The target is a DUF4404 domain-containing protein from Herbaspirillum.

Target sequence: MSEPMQTPAFDHQRLLDMVGQFEAELQKLPAGSTEADQLRDDIARLRQHLSQPQPHAGEVGDTWQSLRRAADSLENQVLKDSPYITEMGRIIGLI

Starting minibinder: HSRHQQIKKKLRKEEVKLRKKRIMLKFLQILQELLEYYGPDASPEDQEIVEMAKKEVEKLIKKIKKDIKKLEKIVEFLEKQL

Predicted structure:
Amino acid sequence: MSEPMQTPAFDHQRLLDMVGQFEAELQKLPAGSTEADQLRDDIARLRQHLSQPQPHAGEVGDTWQSLRRAADSLENQVLKDSPYITEMGRIIGLI
Amino acid sequence: HSRHQQIKKKLRKEEVKLRKKRIMLKFLQILQELLEYYGPDASPEDQEIVEMAKKEVEKLIKKIKKDIKKLEKIVEFLEKQL
């Protein structure tokens, strides 16, 4: 497939830049935190999937779910009352 | 021991809280972009869920930005005590 990822009008490079900035911020957290270590692994995995010419939606959805759970653990369950955000991992994975 | 050291210790704790809030804000902003990227490709049955997720993300971003502003003021106050 030589065609670029042009399906949405979305700025793909902007998403990759945001993910890179997020990864850089996670490096500033103290080492040894299980939640921070999982976030670092998950965001690196997300960036790897999104850097592919045609990201695998199932892998992106699974990685997002792991990232969501880890982020929620870091910030004292900010997302626990967010049922529609919770559903997005499933929905992304079916695309 | 000293008041100066107590303030430095408190400052470090509040700075960690602020960093965690900024990390959560970036996570929510990435999710917002992912919803824009994948949302149009979701099934018709899931389109309402996508729109509700967008609303939840916007609500959480507003809340986290308010929390960040509060923490920035606390950090600023503590820095002035040194």
């Amino acid at each position: 497939m030589s065609e670029p990822m042009q399906t949405p009008a979305f700025d793909h490079q902007r998403l990759l830049d945001m993910v890179g900035q997020f990864e850089a911020e996670l490096q500033k957290l103290p080492a040894g935190s299980t939640e921070a270590d999982q976030l670092r692994d998950d965001i690196a995995r997300l960036r790897q999937h999104l850097s592919q010419p045609q990201p695998h939606a199932g892998e992106v959805g699974d990685t997002w779910q792991s990232l969501r759970r880890a982020a929620d653990s870091l910030e004292n369950q900010v997302l626990k009352d967010s049922p529609y955000i919770t559903e997005m991992g499933r929905i992304i994975g079916l695309i | 021991h000293s008041r100066h050291q107590q303030i430095k210790k408190k400052l470090r704790k509040e700075e960690v809280k602020l960093r965690k809030k900024r990390i959560m804000l970036k996570f929510l902003q990435i999710l917002q972009e992912l919803l824009e990227y994948y949302g149009p490709d979701a099934s018709p049955e899931d389109q309402e869920i996508v729109e509700m997720a967008k609303k939840e993300v916007e609500k959480l971003i507003k809340k986290i930005k308010k929390d960040i502003k509060k923490l920035e003021k606390i950090v600023e106050f503590l820095e002035k005590q040194l």

All structures and outcomes here are computed predictions, with no experimental measurement behind them.

Problem: Binder E56, in helix 2, lies against target S82 and hydrogen-bonds to the backbone of Y84 and I85. What does shortening it with E56D do?

Solution: The mutation is predicted to be tolerated, and the starting design remains the current lead. D56 gives up the backbone bonds but still touches target I85 and hydrogen-bonds to S82, which may compensate.

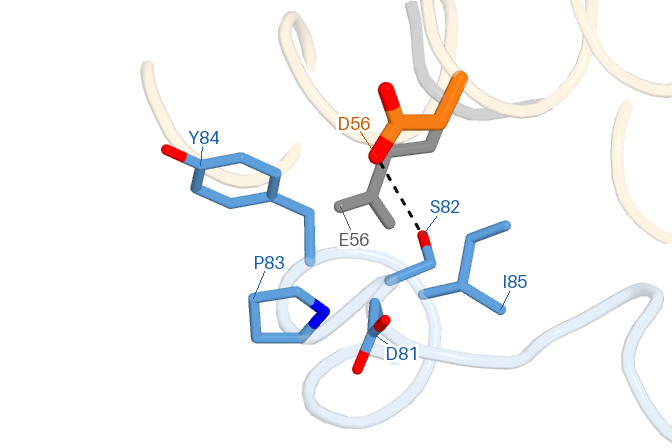
E56D near target S82, Y84 and I85, with the old side chain gray, the new one orange and target residues blue. Dashes in these pictures mark polar contacts in a single prediction; the description keeps to bonds found in a majority of the models.

Problem: Binder E36, in helix 1, has no steady target partner. Does E36F change anything?

Solution: The variant ranks about the same and is set aside. F36 finds no lasting contact either, so the added hydrophobic surface probably goes unused.

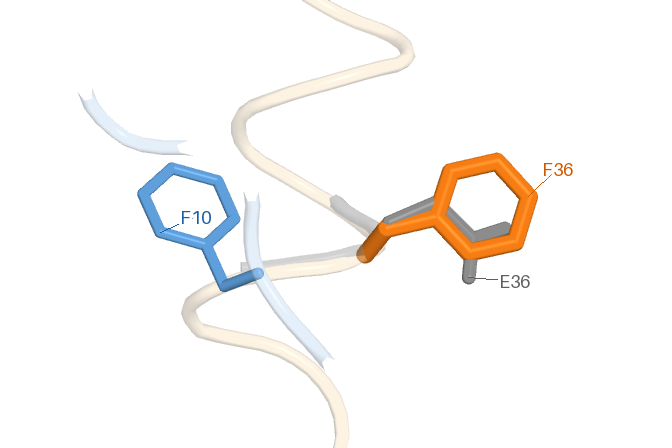
E36F with target F10.

Problem: Binder L60 only grazes target V78, L79, S82 and I85. How does the polar L60N fare?

Solution: It ties with the current lead in silico and is not kept. N60 hydrogen-bonds to target S82, perhaps gaining no more than it would from bonding to water.

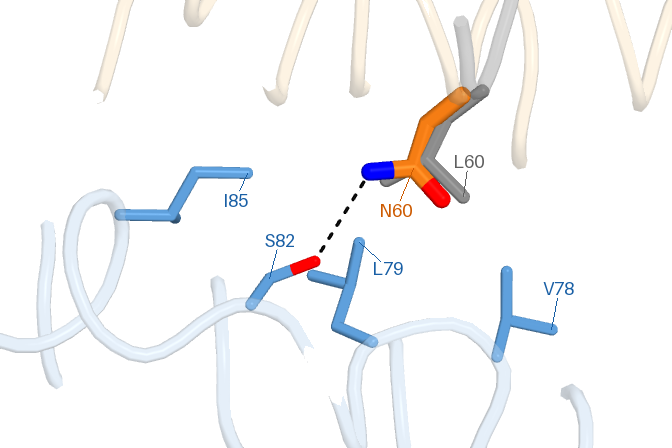
L60N near target V78, L79, S82 and I85.

Problem: Binder E33 touches target M18 and forms a salt bridge with R14, while binder E56 bonds to the target backbone at Y84 and I85. What follows from E33Q/E56K?

Solution: The pair is predicted to bind worse and is dropped. No reliable complex emerges, so the new contacts are unknown. Glutamine cannot form the salt bridge and lysine cannot accept hydrogen bonds, so either mutation could be responsible.

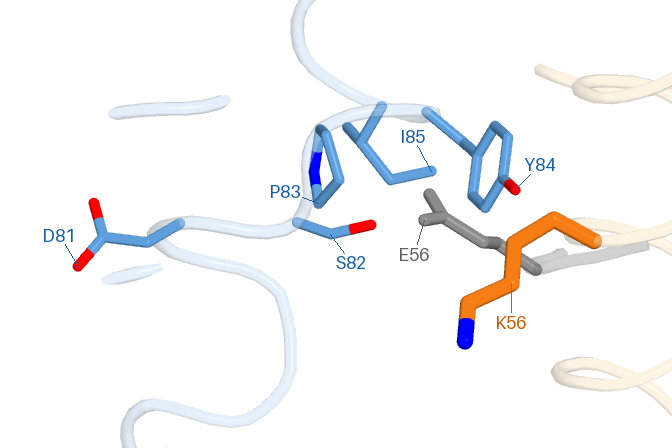
E56K near target S82, Y84 and I85.

Problem: What if E33L alone replaces the binder glutamate that meets target R14 and M18?

Solution: This variant ranks better and becomes the current lead. L33 loses the salt bridge but stays against target R14 and M18 and adds L15. Binder R22 also reaches target E25, and binder K26 reaches target M18 and Q21. The patch seems to reward nonpolar packing more than charge pairing.

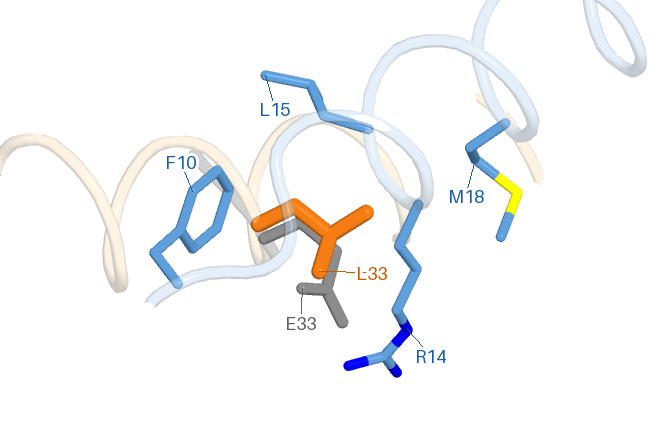
E33L with target F10, R14, L15 and M18.

Problem: Binder E56 still meets target S82, Y84 and I85, and binder L60 now rests on target V78. What does E56D/L60G do?

Solution: The pair is predicted to be neutral and is not adopted. D56 again hydrogen-bonds to target S82, while G60 hardly reaches V78. As with L60N, the leucine appears dispensable.

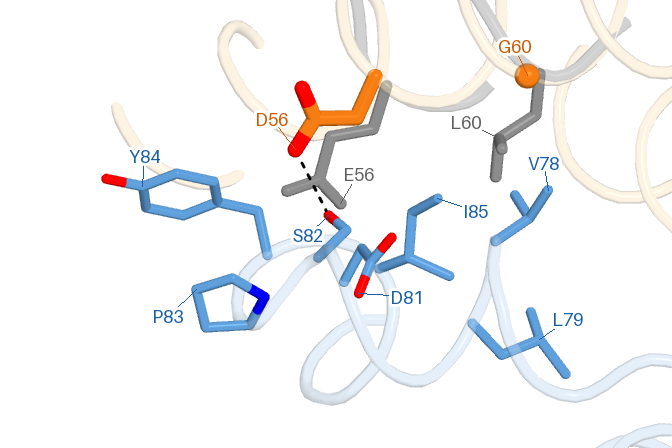
E56D/L60G near target V78, S82, Y84 and I85.

Problem: Binder R22 leans on target E25. How does R22H compare?

Solution: The ranking hardly moves, so R22 stays. The shorter histidine only brushes target E25, suggesting that this contact contributes little.

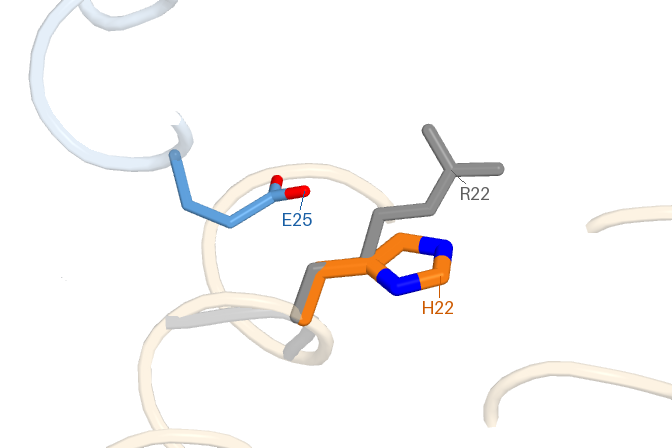
R22H with target E25.

Problem: Binder I23 sits among target F22, E25, L26, L29 and L74. What is the effect of I23K?

Solution: It is predicted to be severely damaging and is rejected. The binder can no longer be placed with confidence. A likely cause is the cost of burying a charge among mostly hydrophobic residues, even with target E25 nearby.

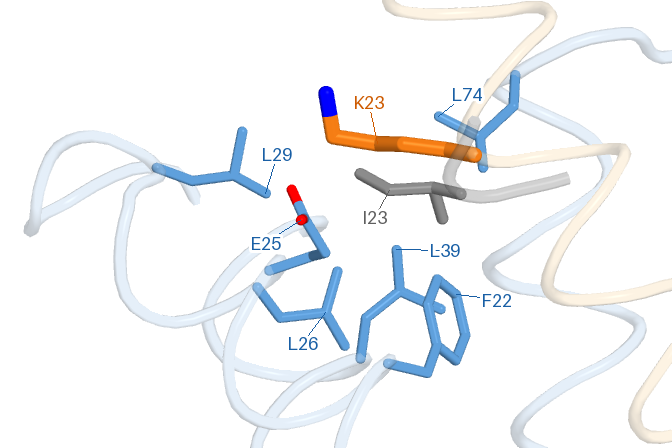
I23K among target F22, E25, L26, L29 and L74.

Problem: Binder Y37, late in helix 1, touches F10 in a target loop. What happens with Y37K?

Solution: The variant outperforms the current lead by a wide margin in silico and takes its place. K37 still touches target F10, and binder R22 loses its contact with target E25. These contacts do not explain so large a gain.

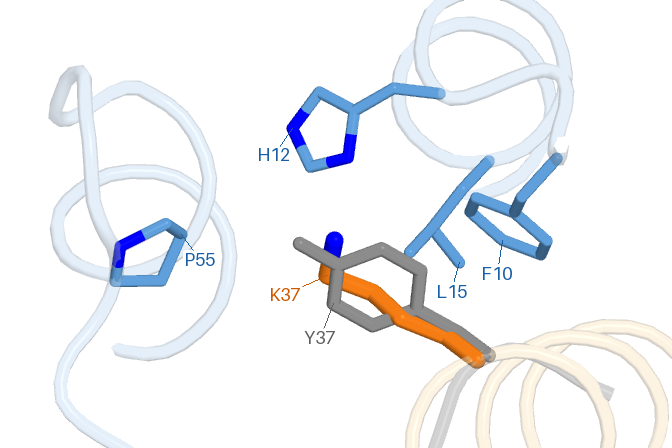
Y37K near target F10, H12, L15 and P55.

Problem: Binder I49, in helix 2, meets target Y84, E87 and I91. Where does the smaller, more polar I49T rank?

Solution: It ranks level with the current lead, which stands. T49 loses target E87 but retains Y84 and I91, and that is apparently enough.

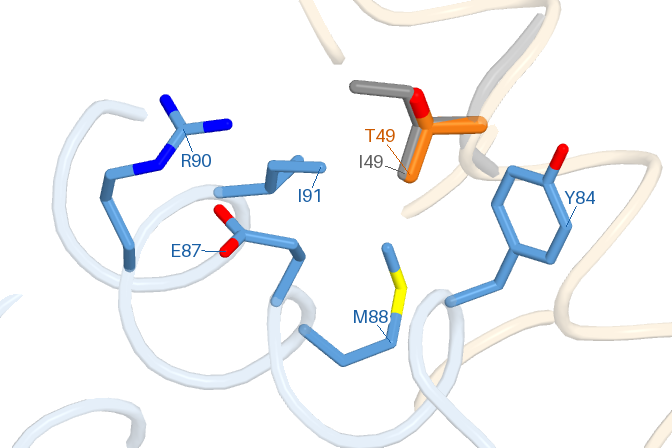
I49T near target Y84, E87 and I91.

Problem: Binder F27 is surrounded by target F22, W64, L67, R68, A71 and L79. What does F27V do?

Solution: The mutation is expected to hurt, so F27 stays. V27 reaches only target F22 and L67, and binder I23 slips away from target E25 and L26. Valine is hydrophobic but probably too small to fill this pocket.

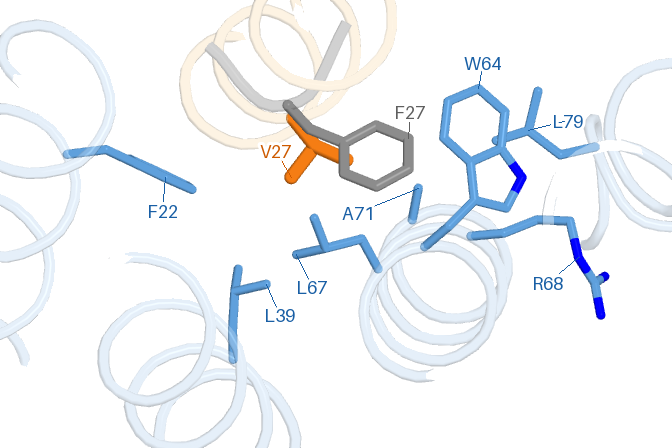
F27V among target F22, W64, L67, R68, A71 and L79.

Problem: Binder L31 contacts target W64, I85 and M88. What does trimming it with L31A do?

Solution: The variant is predicted to bind better and becomes the current lead. A31 keeps target W64 and M88. Binder M24 gains target L79 and binder V50 gains target I91, though some other contacts lapse. A smaller side chain may let the helices settle more comfortably around the target's bulky tryptophan.

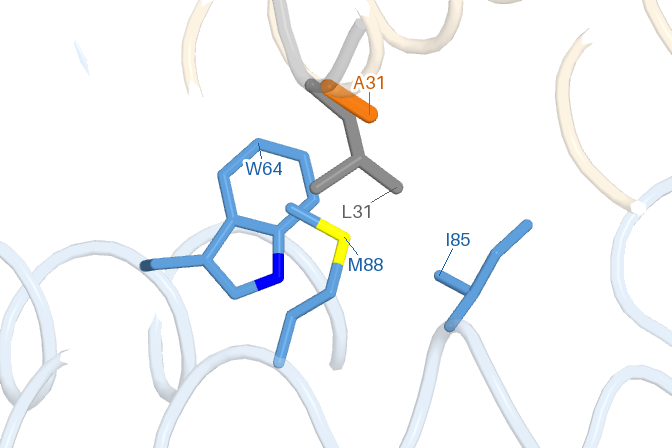
L31A with target W64, I85 and M88.

Problem: Binder L28 skims target V78, L79 and I85, and binder A53 touches target Y84. How does L28G/A53E fare?

Solution: No net change is predicted, and neither mutation is kept. G28 has no steady partner, while E53 hydrogen-bonds to the target backbone at I85, E87 and M88. Binder E56, however, loses its bond to target Y84 and other contacts, so gains and losses may cancel.

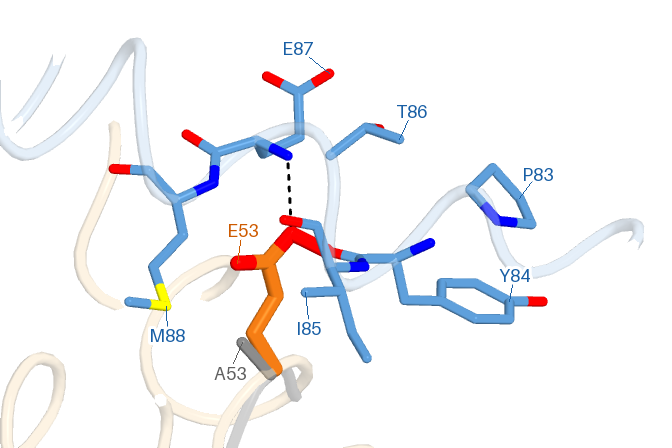
A53E near target Y84, I85, E87 and M88.

Problem: Binder R22 now scarcely reaches target E25, while binder L33 lies against target F10, R14, L15 and M18. What comes of R22S/L33V?

Solution: The pair underperforms in silico and is discarded. S22 has no stable contact, V33 loses target R14, and binder K26 and Q29 lose target Q21 and M18, respectively. Since R22H is tolerated, valine's shorter reach is the likelier cause, but neither mutation is tested alone.

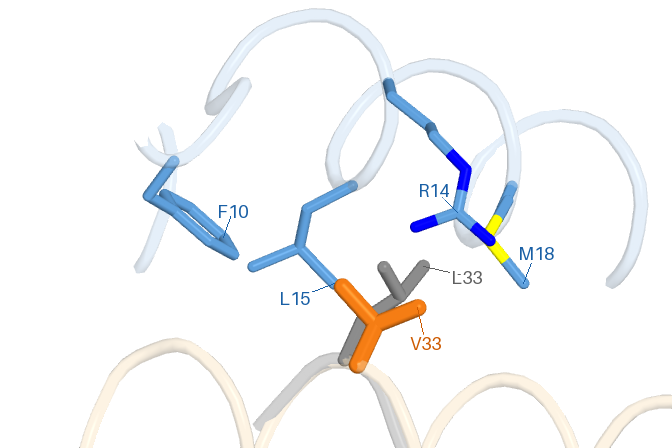
L33V with target F10, R14, L15 and M18.

Problem: Binder I49 now touches target E87 and I91. Does moving its branch point with I49L matter?

Solution: The swap is predicted to be tolerated but is not carried forward. L49 trades target E87 for Y84 and keeps I91. Together with I49T, this suggests a permissive position.

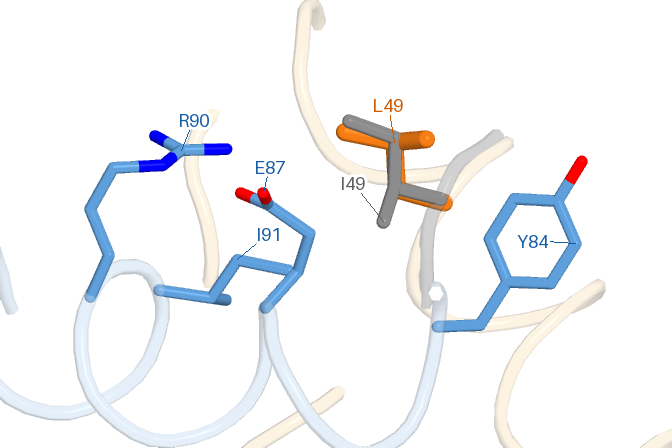
I49L near target Y84, E87, R90 and I91.

Problem: Binder R19 lies along target K28 and L29, and binder I64 touches target V78. What is the result of R19I/I64V?

Solution: The pair is predicted to be advantageous, and both mutations enter the current lead. Each keeps its partners, while binder V16 gains target P30 and binder R22 returns to target E25, albeit near the like-charged K28. Removing a positive charge at binder position 19 may ease repulsion, but the two mutations' contributions cannot be separated.

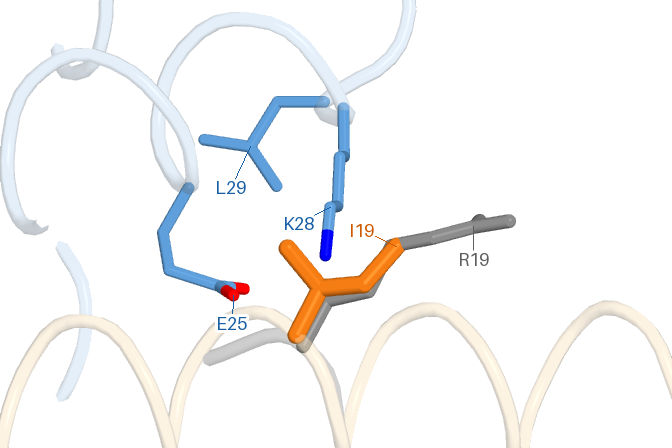
R19I near target E25, K28 and L29.

Problem: Binder Q29 touches target M18. How does the less polar Q29M compare?

Solution: It makes no appreciable difference in silico, so Q29 stays. M29 meets the same target methionine and finds no new partner, probably burying little extra surface.

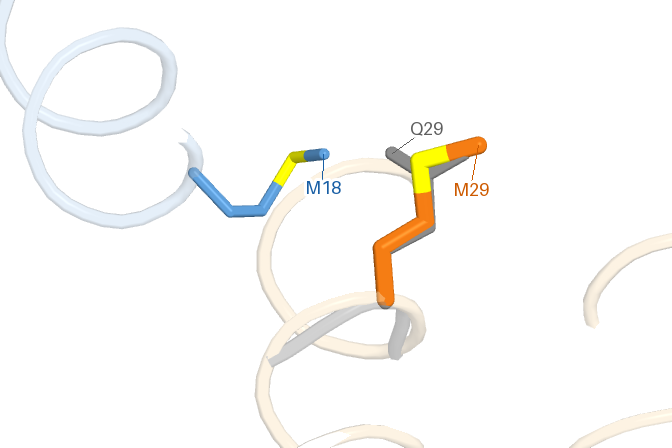
Q29M with target M18.

Problem: Binder K20 touches target L74, and binder I23 contacts target F22, E25, L26, L29 and L74. What does K20Y/I23R do?

Solution: The variant ranks far worse and is rejected. Y20 only grazes target E75, R23 retains just F22 and L29, and binder V16 and I19 lose their target contacts. The parallel with I23K points to a charge in a hydrophobic pocket, although K20Y may contribute.

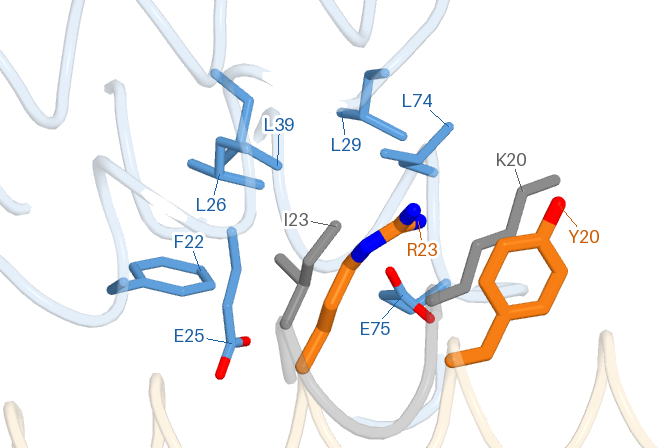
K20Y/I23R near target F22, L26, L29, L74 and E75.

Problem: Binder M52 rests against target Y84. What happens with M52K?

Solution: The variant is predicted to bind about as well, leaving the current lead unchanged. K52 still meets target Y84, its hydrocarbon stem presumably standing in for methionine.

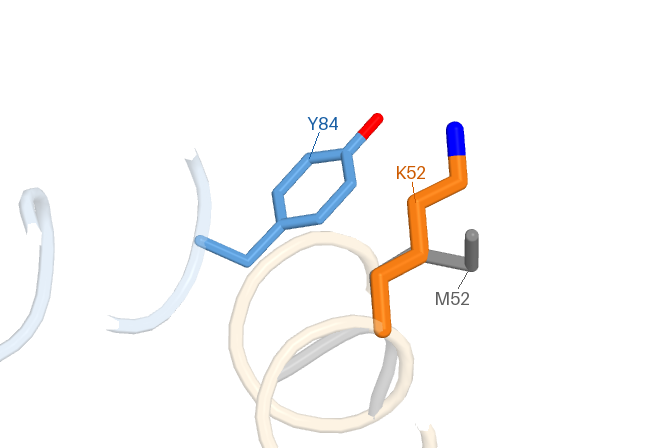
M52K with target Y84.

The best design overall carries R19I/L31A/E33L/Y37K/I64V. It ranks far better than the start, and its interface is predicted with confidence.

Final sequence: HSRHQQIKKKLRKEEVKLIKKRIMLKFLQIAQLLLEKYGPDASPEDQEIVEMAKKEVEKLIKKVKKDIKKLEKIVEFLEKQL

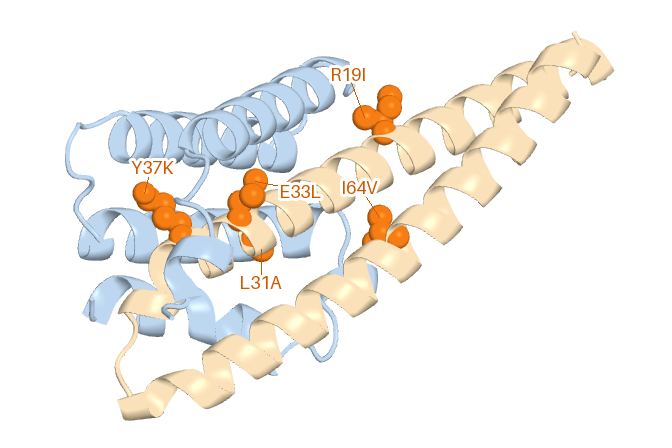
The final complex, with the target pale blue, the binder pale orange and side chains that differ from the start as orange spheres.

What, then, does this target want from a binder? The predictions favor a hydrophobic face on helix 1, with each side chain sized to its site. Binder I23 fits among target F22, L26, L29 and L74, the large ring of binder F27 fills the pocket by target W64 and L67, and binder L33 spans target R14, L15 and M18. Alanine is preferred to leucine at binder position 31, and lysine strongly to tyrosine at 37, the latter for unclear reasons. Binder I19 and V64 are favored as a pair.

Helix 2 covers target Y84, I85 and I91 and appears more forgiving, accepting substitutions at binder positions 49, 52 and 60 and either acidic residue at 56. New hydrogen bonds there bring no predicted gain. The predictions argue most strongly against a positive charge at binder position 23, and also against shrinking F27 to valine and against the pairs E33Q/E56K and R22S/L33V.